Q: The target is a HAD hydrolase-like protein from Campylobacterales, and the stretch modelled may be only one domain of it. The binder is a nanobody, numbered here sequentially along the chain.
Target sequence: MINIENIKNIIFDFDGVILDSVELKTQSFAELFKEFTKNKVQELVKYHIQNCGISRYHKIQYFFENILCEEISDKEILNYAKLYSQLTKEKI
Starting binder sequence: QVQLVESGGGLVQAGGSLRLSCAASGSISSILDMGWYRQAPGKERELVAAISTDDGDTYYADSVKGRFTISRDNAKNTVYLQMNSLKPEDTAVYYCAADVGPTPDPYWGQGTQVTVSS

The predicted pose of the binder on its target:
Amino acid sequence: MINIENIKNIIFDFDGVILDSVELKTQSFAELFKEFTKNKVQELVKYHIQNCGISRYHKIQYFFENILCEEISDKEILNYAKLYSQLTKEKI
Amino acid sequence: QVQLVESGGGLVQAGGSLRLSCAASGSISSILDMGWYRQAPGKERELVAAISTDDGDTYYADSVKGRFTISRDNAKNTVYLQMNSLKPEDTAVYYCAADVGPTPDPYWGQGTQVTVSS
């Protein structure tokens, strides 16, 4: 028999886990691009939060091409994606 | 140490399809992403597609978007490249690559020849 209070606890715990995962990925993007202007990095963080289903490769490409208005090569995208993956792994 | 073994290359007519496989073994827990590169004679090795090993995020070079699909079977530690609507300009040696965190260079397979005839 499912208790209403148990349902509330499950939903709250699930939300907490979701927020922790988003926070780690957000910190990884901010750290990855910490040498860039804070306003530009904040635009990327906003894009990341609003687009959780979009791959890290596309978010990196978006940062350079749409936020910075600079070209980025496939090789550079992959290099940043590797560093992002490493930063995320280190925070777990 | 990571070992990569490619398979699935061959000769195919333009418009045809091939599926490449890359089986990874060794220290596979350290792999952050895997991908396919290709090199035609006299040209530099270029990225074709990549997939992250954690979330399965994918990336494609513009020249193959909509025609090629990268996928991963975690249980077999194998990455696939489904190549559809093949063109003669897709002719190249295709290399599997695996990137790990501490090194700048990926591990490479030995390559598999793909030849697309007109």
How does the starting design sit on the target?

A: Everything here is modelled: the structures are computed, and each effect on binding comes from a computational interface score, not an experiment. In the model, the nanobody covers a largely helical surface plus a short loop at the target's Ile54 and Ser55. Three CDR2 acids face basic target residues: the binder's Asp54, Asp55 and Asp57 all form salt bridges with Arg56, and Asp55 also pairs with Lys25. The binder's Tyr59 packs on the target's Tyr57, Asp74 and Ile77, and hydrogen-bonds to Asp74. Leu47, from the framework, lies against Asp74 and Leu78. In CDR1, Leu32 rests on Ser85 and Gln86, while CDR3 meets Lys82 through Asp99 and the backbone of Thr103.

Q: Take that design as the template. The first candidate is D33H, in CDR1. Will the target be bound less tightly after this swap?

A: No, much more tightly, according to the prediction, so D33H joins the template. Asp33 only grazes the target's Tyr57. His33 hydrogen-bonds to Tyr57, Ser85 and the backbone of Ala81, and packs on Tyr57, Ala81 and Lys82. The likely reason is size: the larger, still polar side chain reaches partners that aspartate misses.

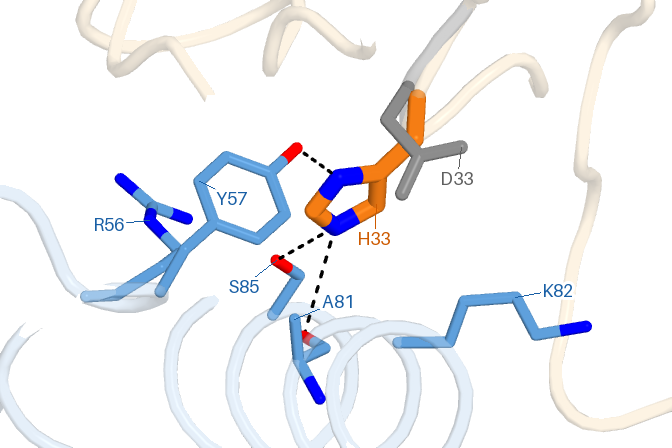
D33H in close-up, with the old side chain in gray, the new one in orange and the target's Arg56, Tyr57, Ala81, Lys82 and Ser85 in blue. These views use one predicted model apiece and draw its polar contacts as dashes; the discussion ignores those that don't recur across predictions.

Q: The next candidate is H33P+S52I, pairing that CDR1 position with one in CDR2. True or false: it would cost the binder some of its binding to the target.

A: True; a large loss is predicted, and the template stays as it was. His33 had its hydrogen bonds and packing, and Ser52 a backbone hydrogen bond to Tyr57. The model can't place the new pair reliably, so there are no contacts to compare. Proline can't replace histidine's side-chain hydrogen bonds, which may contribute, but the two swaps can't be separated.

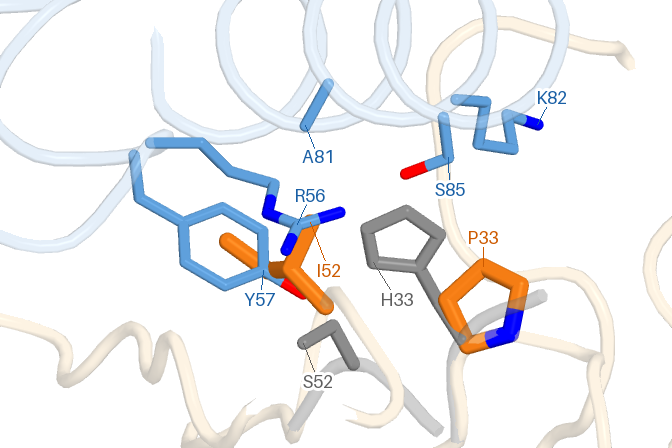
H33P+S52I laid onto the earlier design's pose, near the target's Arg56, Tyr57, Ala81, Lys82 and Ser85.

Q: Now S52A alone, in CDR2. If we make this swap, do we lose affinity?

A: No, predicted affinity is about the same, and the swap is not adopted. Residue 52 bonds to the target's Tyr57 through its backbone, and Ala52 still does. That probably explains why the serine hydroxyl is dispensable. A neighbouring backbone hydrogen bond, from Thr58 to Ser55, disappears without visible cost.

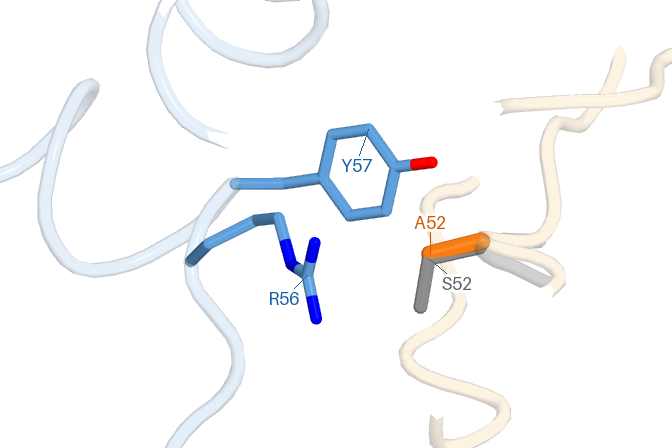
S52A in close-up, beside the target's Arg56 and Tyr57.

Q: Suppose S52A returns with a second CDR2 swap, as S52A+D57E. Does this make the binder a weaker binder of the target?

A: No, a stronger one, by a plain predicted margin, and both swaps enter the template. Since S52A alone changes little, the gain appears only once D57E is added. Glu57 keeps Asp57's negative charge, its salt bridge with Arg56 and its hydrogen bond to that residue's backbone. It packs on Ser55 but no longer on Arg56 or Tyr57, so the contacts don't show where the improvement comes from.

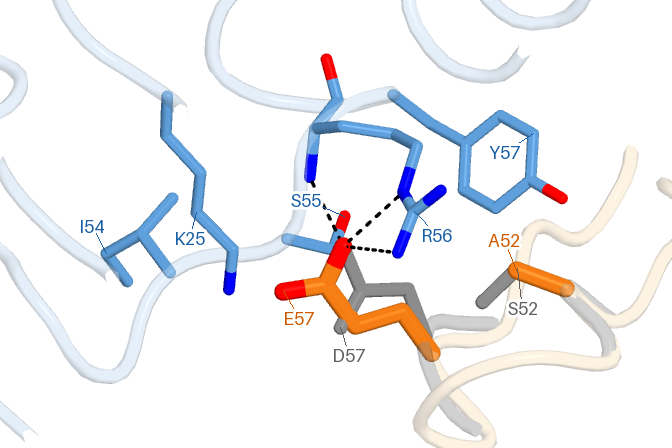
S52A+D57E in close-up, with the target's Lys25, Ile54, Ser55, Arg56 and Tyr57.

Q: On to CDR3 with T103S. Will the target be bound less tightly after it?

A: No, about equally tightly, the prediction says, and the template keeps its threonine. Thr103 makes a backbone hydrogen bond to the target's Lys82, whereas Ser103 shows no steady contact. That bond apparently contributes little to the predicted strength.

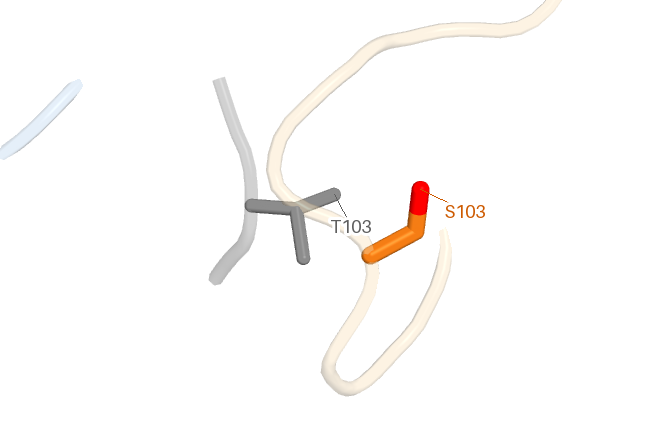
T103S, with the old binder laid onto the new pose; no target residue is close enough to be drawn.

Q: L32E puts an acid in CDR1, on a surface that has lysines. True or false: it would cost the binder some of its binding to the target.

A: True, with a large predicted loss, so Leu32 stays. Leucine packs on the target's Ser85 and Gln86. Glu32 gives that up for a salt bridge with Lys89. The new charge pair evidently doesn't make up for the lost nonpolar packing.

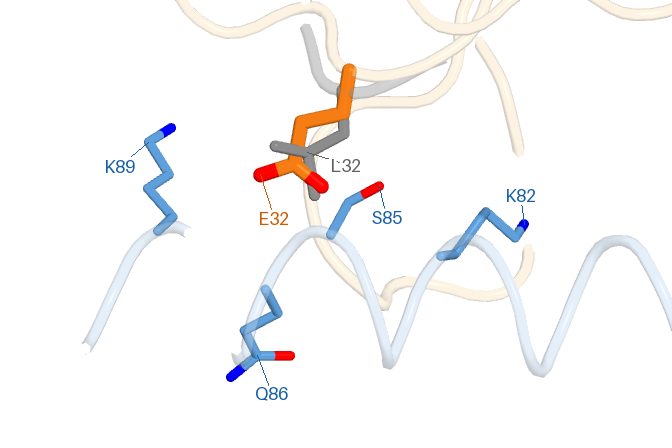
L32E in close-up, near the target's Lys82, Ser85, Gln86 and Lys89.

Q: P102Y adds an aromatic ring in CDR3. If we make this swap, do we lose affinity?

A: No, affinity is predicted to hold about level, and the template is unchanged. Pro102 packs on the target's Leu83 and Gln86; Tyr102 keeps both and adds Lys82. The extra contact brings no clear benefit, and the model doesn't show why.

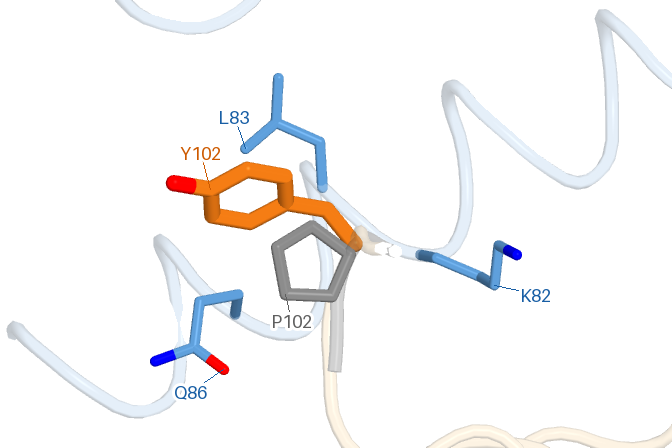
P102Y in close-up, against the target's Lys82, Leu83 and Gln86.

Q: L32M+G101S changes CDR1 and CDR3 together. Does it make this binder a weaker binder of the target?

A: Yes, plainly weaker by prediction, and neither swap is kept. Met32 packs on Ser85 and Gln86 just as Leu32 does, and residue 101 touches the target only lightly either way. Pro102 loses its packing on Leu83, which may matter, but the contacts don't settle which swap is responsible.

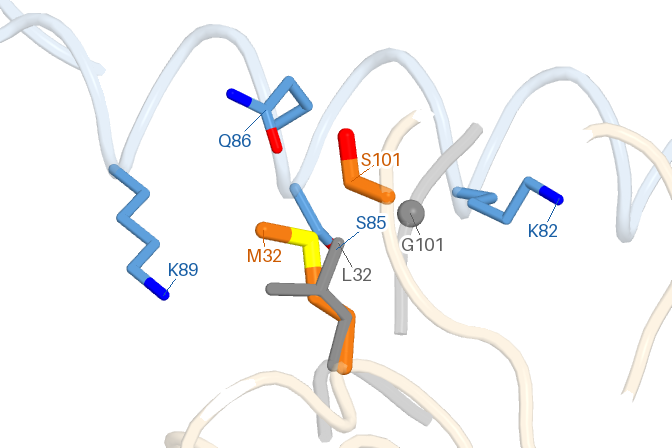
L32M+G101S in close-up, around the target's Lys82, Ser85, Gln86 and Lys89.

Q: Another pair is S29Y+T103N, in CDR1 and CDR3. Will the target be bound less tightly after it?

A: No, the predicted binding is about as tight, and the template stands. Tyr29 grazes the target's Lys89 no more firmly than Ser29 did. Asn103 retains the hydrogen bond to Lys82, which comes from the backbone and so can survive a change of side chain.

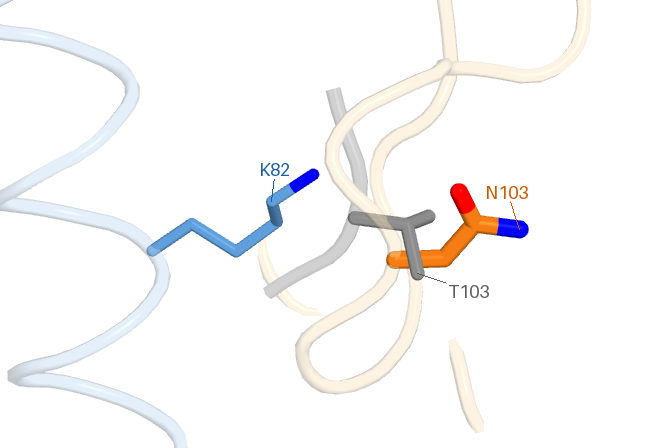
The T103N part of the pair in close-up, with the target's Lys82.

Q: P104R places a positive charge in CDR3. True or false: it would cost the binder some of its binding to the target.

A: False; binding is predicted to be roughly retained, though the swap isn't adopted. Pro104 only brushes the target's Lys82, and Arg104 finds no steady partner. Thr103 loses its backbone hydrogen bond to Lys82 while Pro102 gains packing there. With so little contact at 104 to begin with, a small effect is unsurprising.

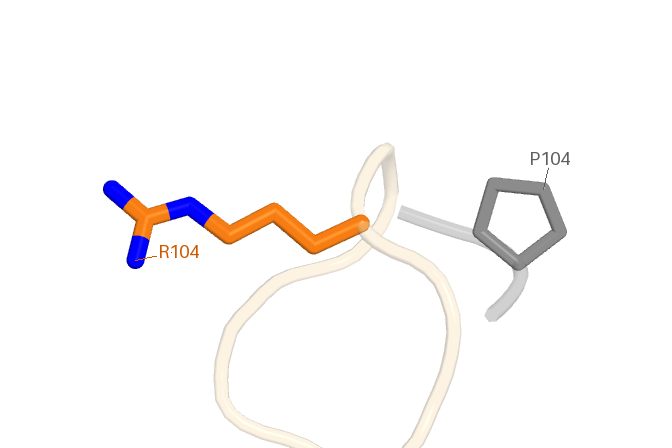
P104R, with the old binder laid onto the new pose; no target residue is close enough to be drawn.

Q: Y59S trims a large CDR2 side chain. If we make this swap, do we lose affinity?

A: Yes, predicted affinity falls sharply, and Tyr59 remains. The tyrosine packs on the target's Tyr57, Asp74 and Ile77 and hydrogen-bonds to Asp74. Ser59 keeps only the packing on Tyr57. Serine is probably too small to fill the space the ring occupied.

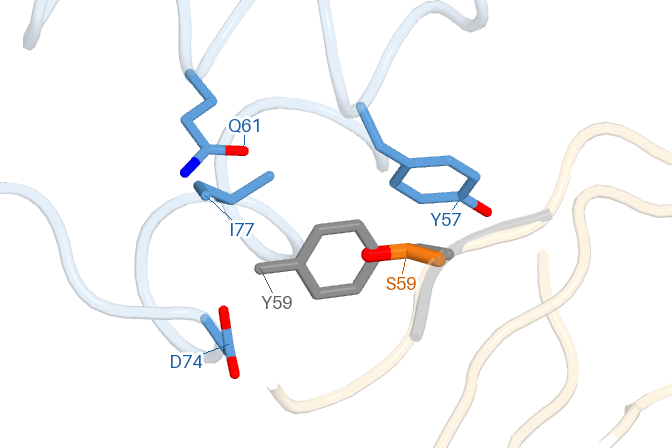
Y59S in close-up, near the target's Tyr57, Gln61, Asp74 and Ile77.

Q: D54T+G101E removes an acid from CDR2 and adds one in CDR3. Does it make this binder a weaker binder of the target?

A: Yes, much weaker in the prediction, and the template is untouched. Asp54 has a salt bridge with the target's Arg56; Thr54 has only a hydrogen bond. Glu101 packs on Gln86 but sits close to Glu90, another negative charge. Asp99's salt bridge with Lys82 and Pro102's packing on Leu83 also go, while Ser29 gains a backbone hydrogen bond to Lys89. Lost charge pairing and new repulsion are both plausible causes, but the pair doesn't separate them.

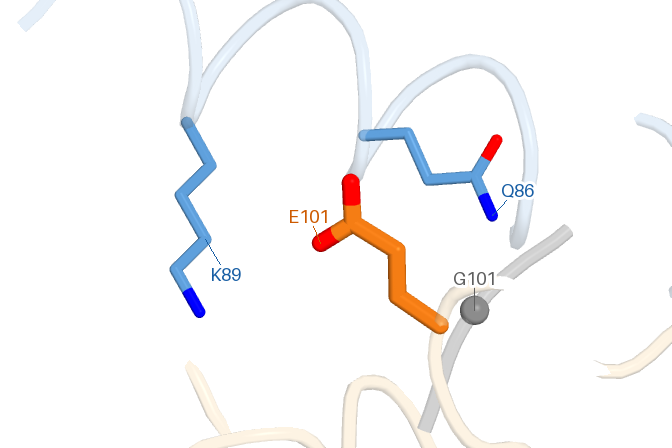
The G101E part of the pair in close-up, with the target's Gln86 and Lys89.

Q: Back to CDR1 with H33Q. Will the target be bound less tightly after it?

A: No, more tightly, by a plain predicted margin, so Gln33 replaces His33 in the template. The glutamine keeps the hydrogen bond to Tyr57 and packing on it, and adds a hydrogen bond to the backbone of Leu78. It gives up histidine's contacts with Ala81, Lys82 and Ser85. Nearby, Ala50 now packs on Leu78 and Ala52 on Arg56. Glutamine is also polar and long enough to reach Tyr57, which fits the result, but the contact changes don't fully explain the gain over histidine.

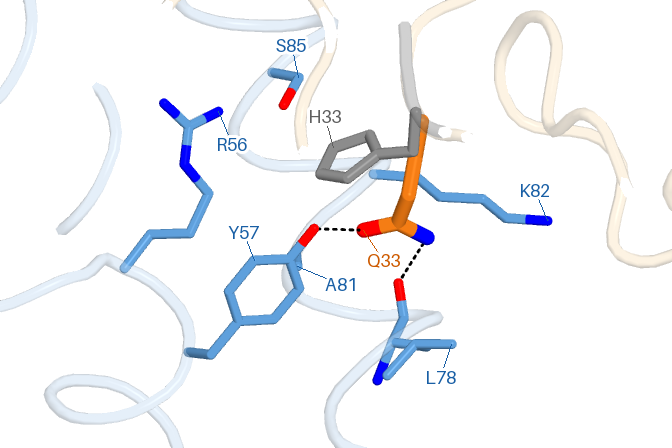
H33Q in close-up, among the target's Arg56, Tyr57, Leu78, Ala81, Lys82 and Ser85.

Q: Y59I keeps bulk at 59 but drops the ring and hydroxyl. True or false: it would cost the binder some of its binding to the target.

A: True, a plain loss is predicted, and Tyr59 stays. In the current template it packs on the target's Tyr57, Asp74, Ile77 and Leu78 and hydrogen-bonds to Asp74. Ile59 holds only Tyr57, though Leu32 picks up packing on Lys82. Isoleucine is nonpolar, so it can't replace the hydrogen bond to Asp74.

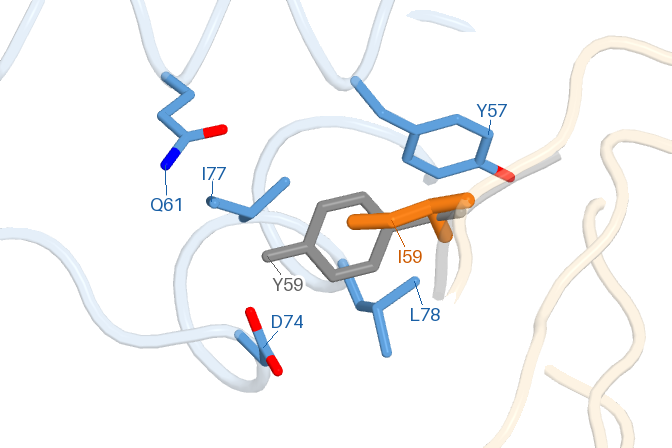
Y59I in close-up, near the target's Tyr57, Gln61, Asp74, Ile77 and Leu78.

Q: T103S comes round again, now on the template with Gln33. If we make this swap, do we lose affinity?

A: No, predicted affinity is about the same, and threonine stays. This time Ser103 keeps the backbone hydrogen bond to the target's Lys82. The earlier trial came out level without that bond, so the side chain at 103 seems to matter little.

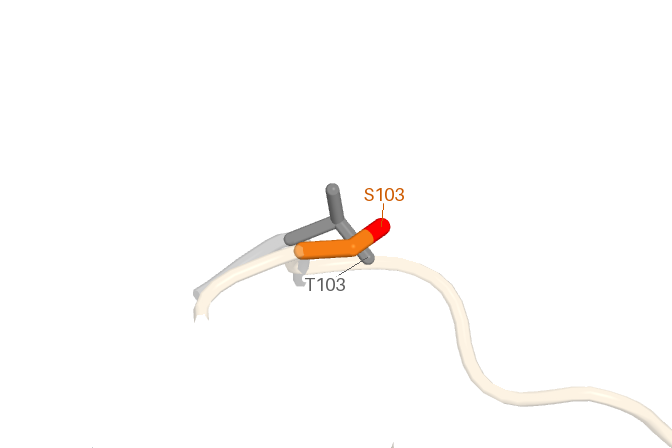
T103S on the newer template; no target residue is close enough to be drawn.

Q: And T53V+T103S, in CDR2 and CDR3? Does it make this binder a weaker binder of the target?

A: No, predicted binding is essentially unchanged, and neither swap is carried forward. Residue 53 has no steady contact with the target as threonine or valine, and Ser103 again keeps its backbone hydrogen bond to Lys82. Little at the interface changes, which suits the level result.

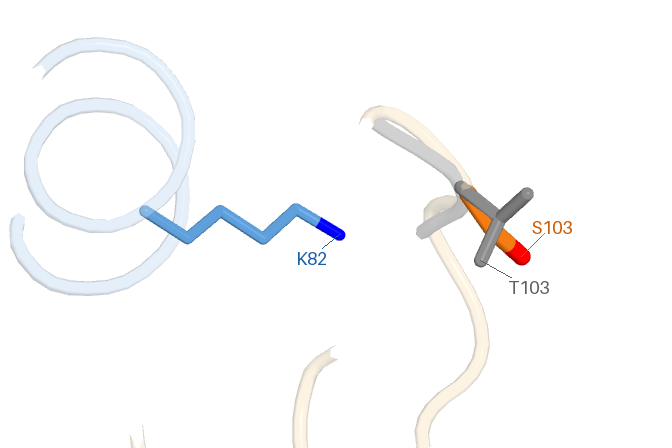
The T103S part of the pair in close-up, with the target's Lys82.

Q: Which design finishes best?

A: The template with D33Q, S52A and D57E relative to the start, predicted to bind far better than the starting design.
Final binder sequence: QVQLVESGGGLVQAGGSLRLSCAASGSISSILQMGWYRQAPGKERELVAAIATDDGETYYADSVKGRFTISRDNAKNTVYLQMNSLKPEDTAVYYCAADVGPTPDPYWGQGTQVTVSS

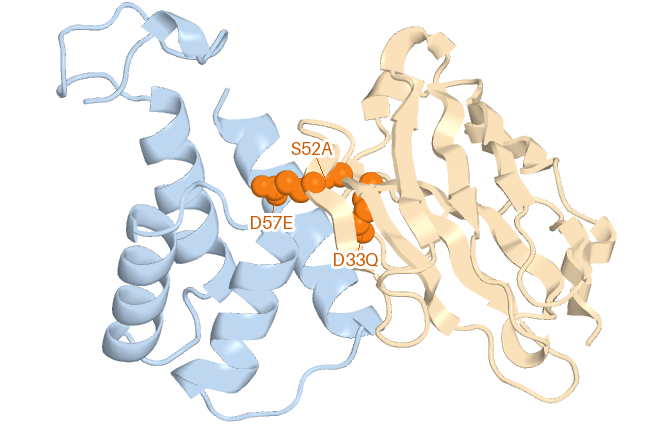
The whole final complex, with the target in pale blue, the binder in pale orange and the side chains that differ from the start as orange spheres.

Q: So what does this target want from a binder?

A: The predictions favor a tyrosine at 59, which combines broad packing with a hydrogen bond to the target's Asp74; both serine and isoleucine do worse. At 33 they favor a polar side chain long enough to hydrogen-bond with Tyr57, with glutamine ahead of histidine and both ahead of aspartate. Proline there looks poor, though it was tried only alongside S52I.

At 32 they favor leucine packed on Ser85 and Gln86. Glutamate is strongly disfavored, and methionine is unproven, since it was tried only with G101S. Facing Arg56, acids suit 54, 55 and 57, with glutamate favored at 57 in the presence of Ala52. Losing the acid at 54 looks risky, but that rests on a paired swap, and 55 was never varied.

Asp99 opposite Lys82 looks useful but is likewise untested. An added acid at 101, near the target's Glu90, is best avoided, with the same doubt about pairing. Positions 52, 102, 103 and 104 tolerate the single swaps tried, so they offer freedom more than predicted affinity.